A minibinder against a Ppx/GppA family phosphatase

The binder covers a largely hydrophobic surface of a Ppx/GppA family phosphatase from Peptacetobacter sp., made up of a long helix, a shorter helix, and the strands and loops beside them. The 77-residue binder meets this surface with five strands and a helix of its own. All structures and effects on binding described here come from computation, and none has been measured.

Target sequence: MKLGVIDIGTNSMRLLIADIVENNLINRKKYVNTTRIGQGVDKNGYITLEAMDRNINALKEYREKCIECKCEKIYCLGTSAIRDSKNKEEFLKRAKEEANIDVEVIEGSKEAELGFLGVINGINKKDDILVLDIGGGSTEFIFGNVDGIKKSKSVNIGALRLTEKFLASGYTDEAFLKMNRFINDQIKEIISDLKKENINCICG

Starting binder: GYPLELAEPEEARRANDRIDPDLAQEFRRFSVDGVTLVAGIAVQPSSDGNPDDVDVFVFFVNARGRRFPLFLLRLRR

Folding the sequences together gives this model.
């Protein structure tokens, strides 16, 4: 069974195409489009027309890739930017009518659970696993196994946050060292907590 | 399972050249002020310590292909 899964995040839209064979994901194909559905959101929490058009066009492209790859089903998940917008119903309607994509808007806890289960299913073991989910403003450390999440912690390090804090004045050795020291200070507590656990694998 | 360790920042920076590009996996792409960054991870046997240890490098890659380390974890076997 070949599936396409689309994830509409605040900064980017991602597509995973994979085969499911005996509960394993194989022949993975991944695509990323920096669609920035949250960019230019007005003061009232509306998705702008420009952002809608951009994201609807990305959905059309991803549907074409799924059809070309002969996907039997396409799942599309809407996350925080869509979930919290005042005009999400207009976006959902346009996705259906213009791109023929049904968008399921999910809660943040469900989003984290689905991300973790996706990693665990790829491993197909009872092993305890640490997943690192690096975002723009934070990184989530998610520890668990096939039975579920045992520990998770969000740390305020991320691509946008680090770039703005340390690299705005240049990509110097001094700036990178300051950044690395800051990162270590921010994560040392969760790493210390995880030392007590038996970790079999670390993945992103 | 294995005990987890966080390497010192300076060790993470020095180790950047030891990342095997064939073991590096990119898992998240960001656009930050018009600059593309890709988050990556590489899981590989330790090359400068106990060979049973596993090094886990976490890094960004920019559009020019330059890699900057974020941190280095080690699993002691």
């Amino acid at each position: 069974m070949k599936l396409g899964v689309i994830d509409i995040g605040t900064n980017s839209m991602r597509l995973l195409i994979a085969d499911i064979v005996e509960n394993n994901l194989i022949n993975r194909k991944k695509y990323v489009n920096t669609t920035r559905i949250g960019q230019g959101v007005d003061k009232n929490g509306y998705i702008t027309l420009e952002a809608m058009d951009r994201n609807i066009n990305a959905l059309k492209e991803y549907r074409e890739k799924c059809i070309e790859c002969k996907c039997e089903k396409i799942y599309c998940l809407g996350t925080s930017a869509i979930r919290d917008s005042k005009n999400k119903e207009e976006f959902l309607k346009r996705a259906k009518e213009e791109a023929n994509i049904d968008v399921e808007v999910i809660e943040g806890s469900k989003e984290a659970e689905l991300g973790f289960l996706g990693v665990i299913n790829g491993i197909n073991k009872k092993d305890d696993i640490l997943v690192l989910d690096i975002g723009g403003g934070s990184t989530e450390f998610i520890f668990g196994n096939v039975d579920g999440i045992k520990k998770s912690k969000s740390v305020n390090i991320g691509a946008l946050r680090l770039t703005e804090k340390f690299l705005a004045s240049g990509y110097t050795d001094e700036a990178f060292l300051k950044m690395n020291r800051f990162i270590n200070d921010q994560i040392k507590e969760i790493i210390s907590d995880l030392k007590k656990e038996n970790i079999n694998c670390i993945c992103g | 399972g294995y005990p987890l360790e966080l390497a010192e920042p300076e060790e993470a920076r020095r180790a950047n050249d030891r990342i095997d590009p064939d073991l590096a996996q990119e898992f998240r792409r960001f656009s930050v002020d018009g600059v593309t960054l890709v988050a990556g991870i590489a899981v590989q046997p330790s090359s400068d310590g106990n060979p049973d240890d596993v090094d886990v490098f976490v890094f960004f890659v920019n559009a020019r292909g330059r890699r900057f380390p974020l941190f280095l974890l080690r699993l002691r076997r």

Every substitution is in the binder. Each mutant is built on the running best and compared with it, beginning with the starting design.

Mutant 1. As for G1Y, A7N, F27N and R28Y, the binder is predicted to end up binding far worse, and the set is dropped. The mutant cannot be placed reliably on the target, so only the old contacts offer clues. On strand 2, binder F27 lies against target I134 and G204, while binder R28 forms a salt bridge with target D133 and a hydrogen bond to the I134 backbone. Removing a hydrophobic ring and the neighbouring charge together could unseat this strand, although the other two substitutions may share the blame.

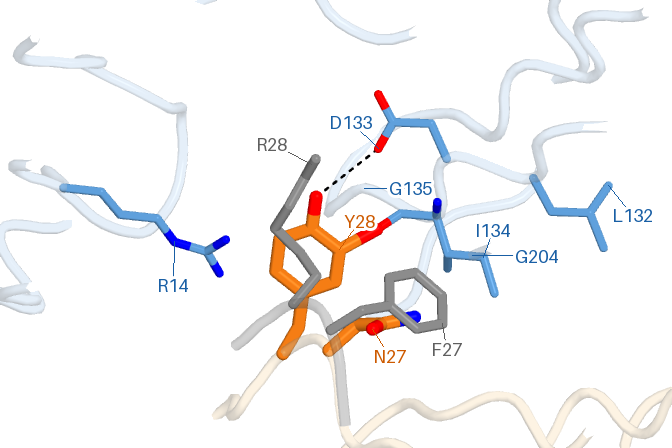
R28Y and F27N near target R14, D133, I134 and G204, with old side chains in gray, new ones in orange and target residues in blue. In every panel, a dashed line is a polar contact in that particular model; the text counts only contacts that most of the models share.

Mutant 2. Against the running best, L4I with D33R likely wins on predicted binding, and both are carried forward. On strand 1, isoleucine keeps the leucine's contacts with target I191, L194 and I199 and adds K195. Its β-branched shape suits a strand and may fit this hydrophobic patch more closely. In a binder loop, D33 has no consistent partner, whereas R33 grazes target E164 and A168, putting a positive charge near an acid. Either substitution could supply the gain.

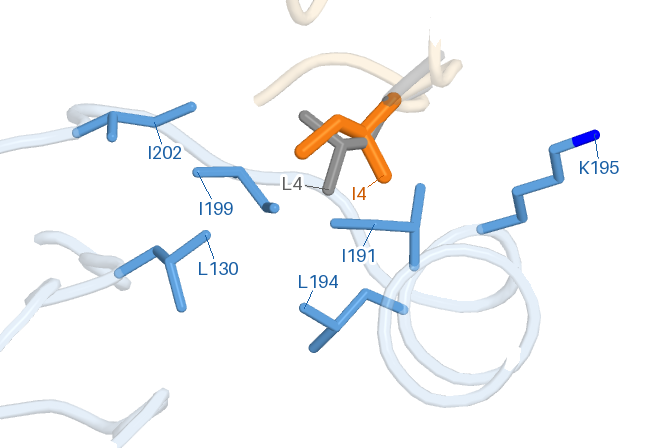
L4I among target I191, L194, K195 and I199.

Mutant 3. Together, P3R, A7I, V32Y and F60L strengthen predicted binding to the target, and this mutant becomes the running best. The larger Y32 on strand 2 stays against target L160 and trades A159 and T163 for Q39. Binder I7 keeps the backbone hydrogen bond to target N184, L60 keeps the contact with A159, and R3 only brushes K195. Binder G1 and Y2 gain backbone hydrogen bonds to target N198, perhaps because removing the proline lets the N-terminus settle. No single substitution can be credited.

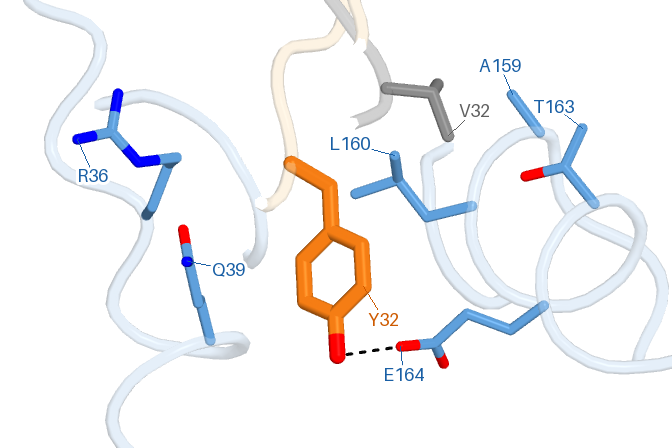
V32Y beside target Q39, A159, L160 and T163.

Mutant 4. With Y2R, A39E, N62H and F68L, the binder is expected to end up binding worse, so none is kept. Binder F68, on strand 5, spans target L167, Y171, F176 and M179, but the smaller leucine reaches only F176. Binder R2 loses the hydrogen bond to target N198. There are gains too: H62 hydrogen-bonds to target Y171, and E39 to the A159 backbone. These may be outweighed by the lost aromatic packing and by the cost of placing a carboxylate against hydrophobic target I134.

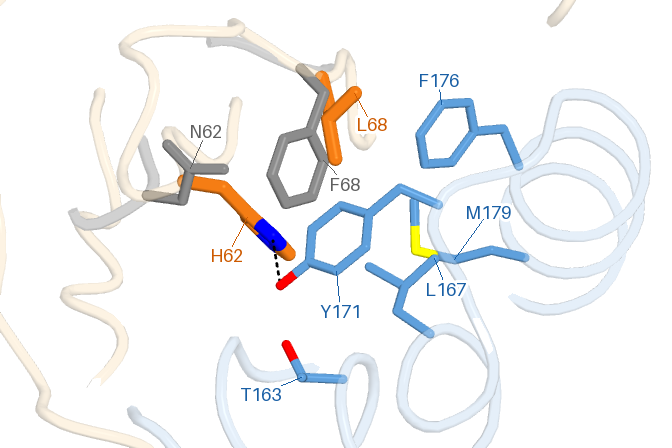
F68L and N62H near target L167, Y171, F176 and M179.

Mutant 5. Against the running best, G1L likely loses on computed binding and is discarded. The leucine only skims target N198, I199 and N200, and the backbone hydrogen bonds from binder positions 1 and 2 to N198 both disappear. Glycine's flexibility probably lets the terminus lie along this loop in a way that leucine does not.

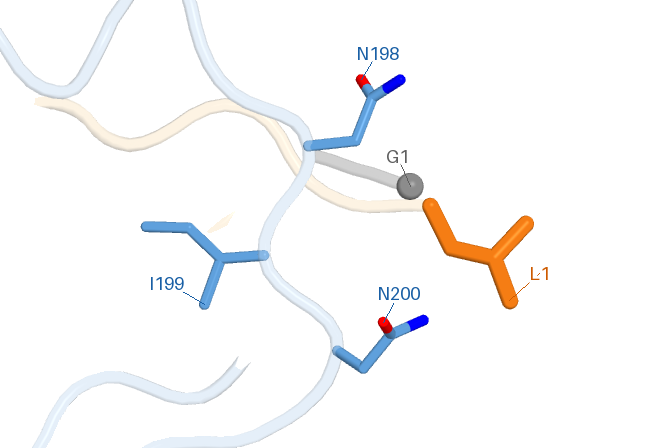
G1L next to target N198, I199 and N200.

Mutant 6. R29K with L70Q greatly weakens predicted binding to the target, and the running best stands. Binder K29 gains a backbone hydrogen bond to target N11. On strand 5, Q70 retains the leucine's backbone hydrogen bond to target N180 and its contact with I183, but now presents a polar amide to that hydrophobic side chain. Burying the amide is a plausible cost, though the two substitutions are not tested apart. Elsewhere, binder Y32, L37 and R66 lose contact with target L160, A159 and Y171, respectively.

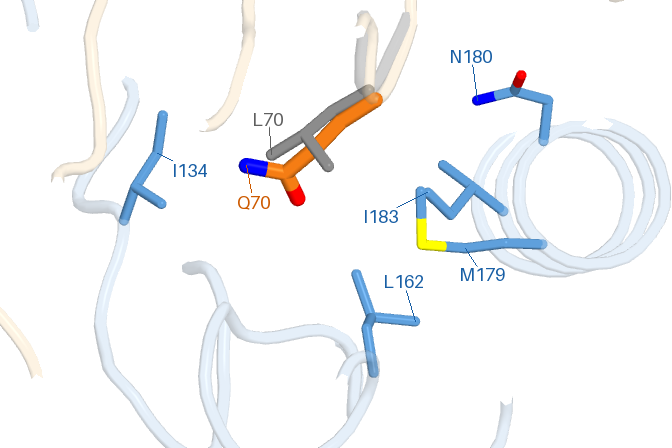
L70Q near target L162, M179, N180 and I183.

Mutant 7. As for P69I, the binder ends up binding better in the prediction, and the substitution is carried forward. Position 69 makes the same backbone hydrogen bond to target N180 before and after. The gain appears next door, where binder L70 now reaches target L162 and M179, although binder R13 loses its contact with N180. Isoleucine favors a strand conformation far more than proline does, so it may help by setting strand 5 in a better position.

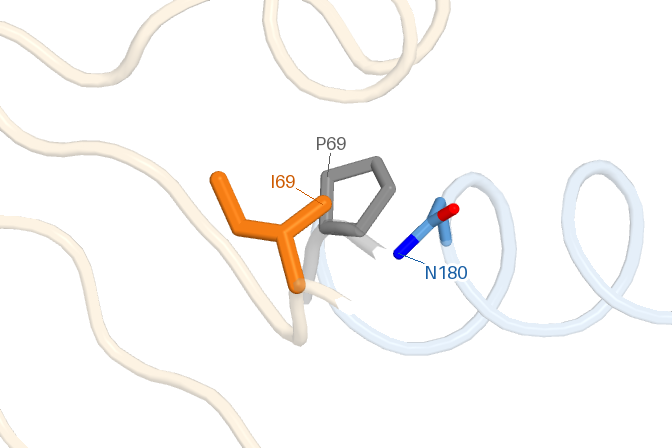
P69I beside target N180.

Mutant 8. Against the running best, R3K, I4Y, R13V and L70I likely lose heavily on predicted binding and are not retained. Binder Y4 leaves target I191, L194 and K195 for L130 and I202, suggesting that the ring does not fit where isoleucine sits. On the binder helix, V13 makes additional contacts but cannot form the arginine's salt bridge with target D173. Binder I70 keeps target I183 while losing L162, M179 and the hydrogen bond to N180. K3, like the arginine, hardly meets the target, so the other three are the likelier causes.

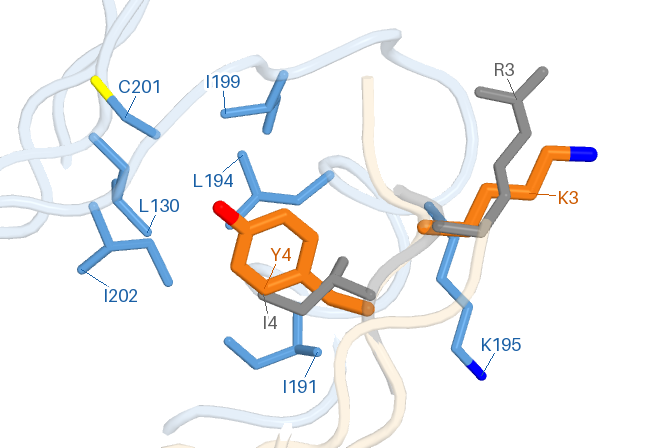
I4Y and R3K near target L130, I191, L194, K195 and I202, with the old binder laid onto the new pose.

Mutant 9. Y2A, Q25E, F30L and Y32K sharply weaken modelled binding to the target, and all are dropped. Each of the three strand 2 positions loses its hold: binder 25 on target I26, binder 30 on G135, G136, A159 and L160, and binder 32 on L160. A2 retains only its backbone pairing with target I199. The binder also shifts as a whole. The flat F30 ring seems well suited to lying over glycines, but with three aromatics removed at once its share is unknown.

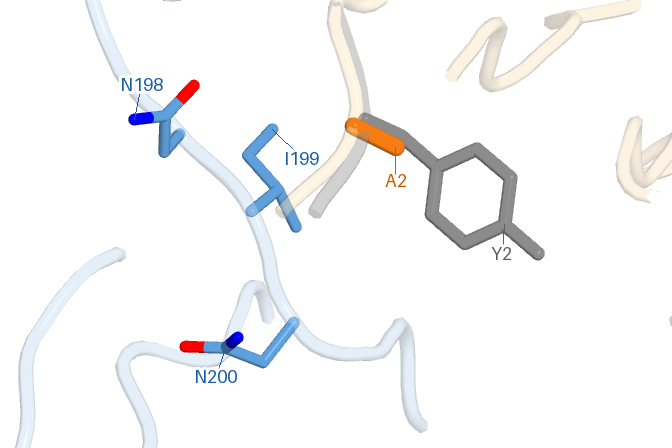
Y2A beside target N198, I199 and N200.

Mutant 10. With L6V, P9A, E10D and F71L, the binder is predicted to end up binding worse, leaving the running best in place. Every substitution shrinks a side chain and loses a partner. Binder V6 no longer reaches target N184 or K188, A9 loses N184, and L71 loses L132. The shorter D10 keeps its charge but not the salt bridge with target R181. Reach appears to matter along the long target helix, even when the chemistry is conserved.

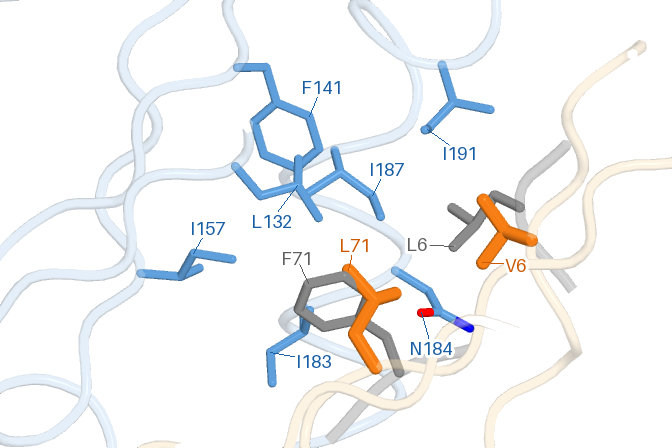
F71L and L6V near target L132, I183, N184, I187 and I191.

Mutant 11. Against the running best, R3Q, I4F, E8G and A39Q likely lose by a wide margin on computed binding and are set aside. Like the earlier tyrosine, binder F4 moves toward target L130 and I202 and gives up L194 and K195. Nearby, binder Y2 and L6 lose contacts too, consistent with a bulky ring disturbing strand 1. Binder Q39 brings a polar group against target I134, while positions 3 and 8 have little contact to lose. Position 4 is a suspect again, but both aromatic variants come with other substitutions, including the loss of R3.

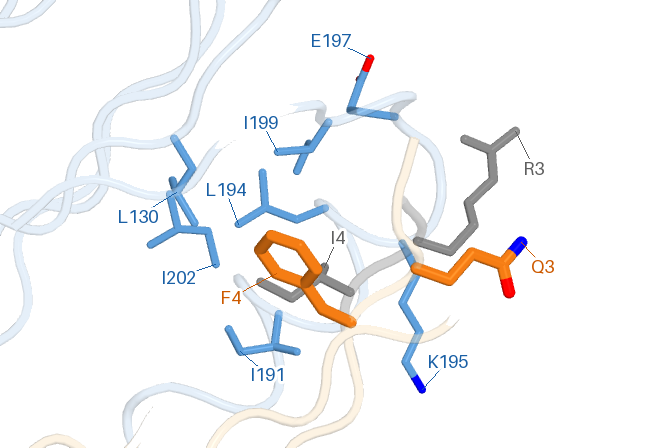
I4F and R3Q near target L130, I191, L194, K195 and I202.

Mutant 12. E26S leaves predicted binding to the target essentially unchanged and is not adopted. The glutamate on strand 2 has no lasting target contact, and the serine touches target G204. That small addition apparently counts for little.

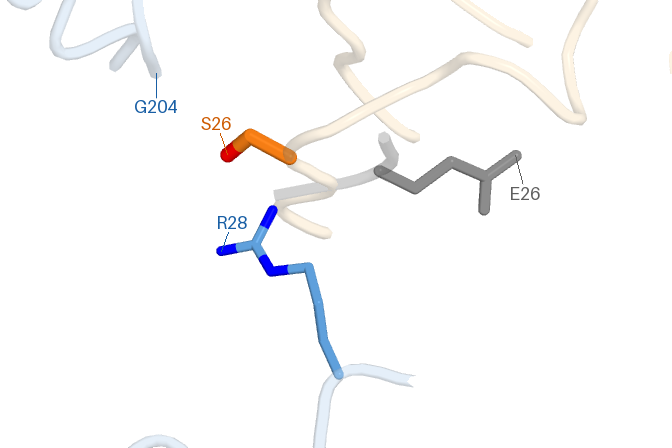
E26S near target R28 and G204, with the old binder laid onto the new pose.

Mutant 13. As for R66H, the binder is expected to end up binding about as well as before, so the arginine stays. On strand 5, histidine still rests against target Y171 and F176 but loses the hydrogen bond to the Y171 backbone. Covering these rings may matter more than making that bond.

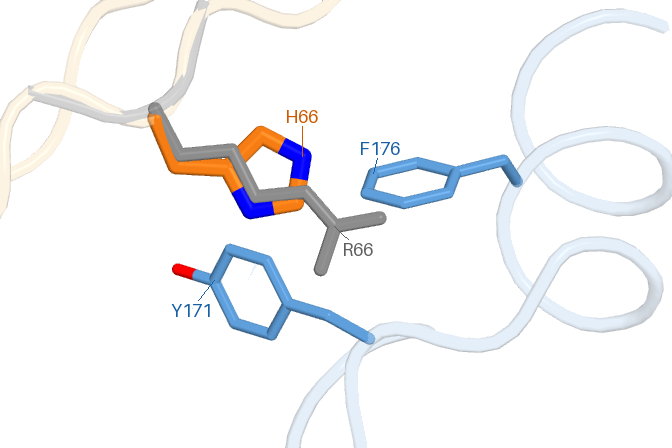
R66H against target Y171 and F176.

Mutant 14. Against the running best, Y2E, P9A, A39Y and F68N likely lose on predicted binding, and none is carried forward. Binder E2 forms a salt bridge with target K195 but gives up the hydrogen bonds to N198 and I199. A9 again loses target N184, and Y39 adds bulk with no partner beyond I134. Binder N68 holds only target F176, losing T163, L167, Y171 and M179. This echoes F68L and suggests that the site prefers a broad ring, though neither variant is tested alone.

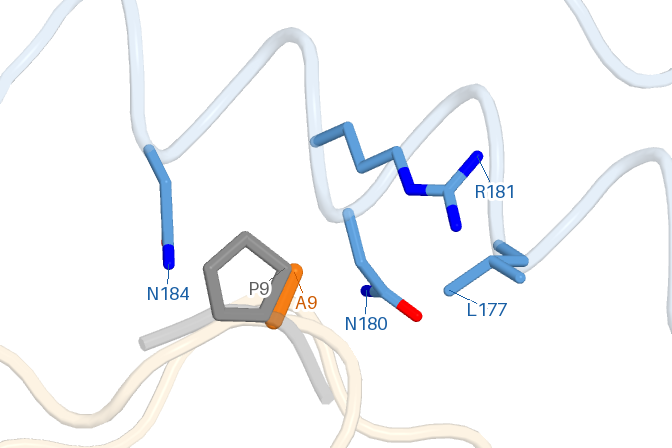
P9A beside target L177, N180, R181 and N184.

Mutant 15. L73Q greatly weakens predicted binding to the target and is discarded. On strand 5, glutamine touches target I191 just as leucine does, so that contact alone does not explain the result. The likely cost is burying a polar amide in a hydrophobic environment. Binder L6, L37 and A39 also lose contacts, which suggests that the disturbance spreads.

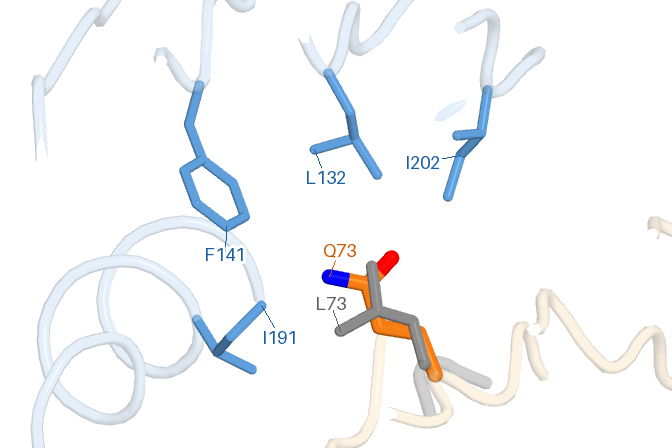
L73Q among target L132, F141, I191 and I202.

The best design overall is mutant 7, which carries P3R, L4I, A7I, V32Y, D33R, F60L and P69I. It is predicted to bind far better than the starting design, and its interface is modelled with confidence.

Final binder: GYRIELIEPEEARRANDRIDPDLAQEFRRFSYRGVTLVAGIAVQPSSDGNPDDVDVFVFLVNARGRRFILFLLRLRR

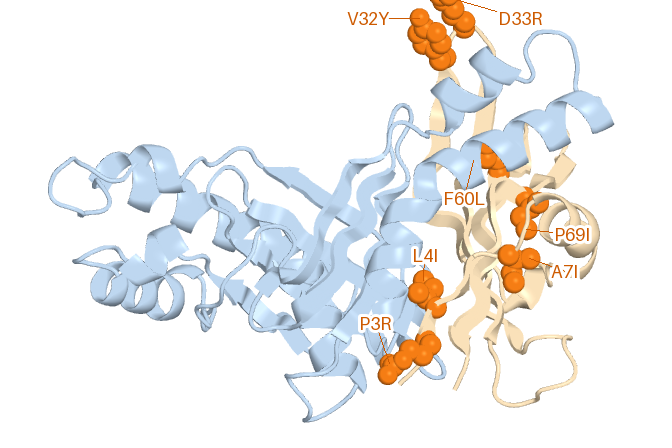
The final complex, with the target in pale blue, the binder in pale orange and the side chains that differ from the start as orange spheres.

The predictions favor hydrophobic side chains of the right size along the long target helix and its neighbouring strands: binder I4 against target I191, L194 and I199, leucines at binder 6, 70 and 73, and F71 against target L132, I183 and I187. They also favor aromatic rings at binder 68, over target Y171 and F176, and at binder 30, over target G135 and G136. The favored polar contacts are salt bridges from binder E10, R13 and R28 to target R181, D173 and D133, respectively, and backbone hydrogen bonds to target N180, N184, N198 and I199. Binder G1, Y2 and I69 appear to support that backbone fit, while positions 26 and 66 tolerate the substitutions tried.

The clearest things to avoid, each tested alone, are glutamine at binder 73, leucine at 1 and proline at 69. Evidence from combined substitutions also argues against aromatics at binder 4, larger residues at 39, glutamine or isoleucine at 70, and smaller side chains at 6, 10, 30, 68 and 71.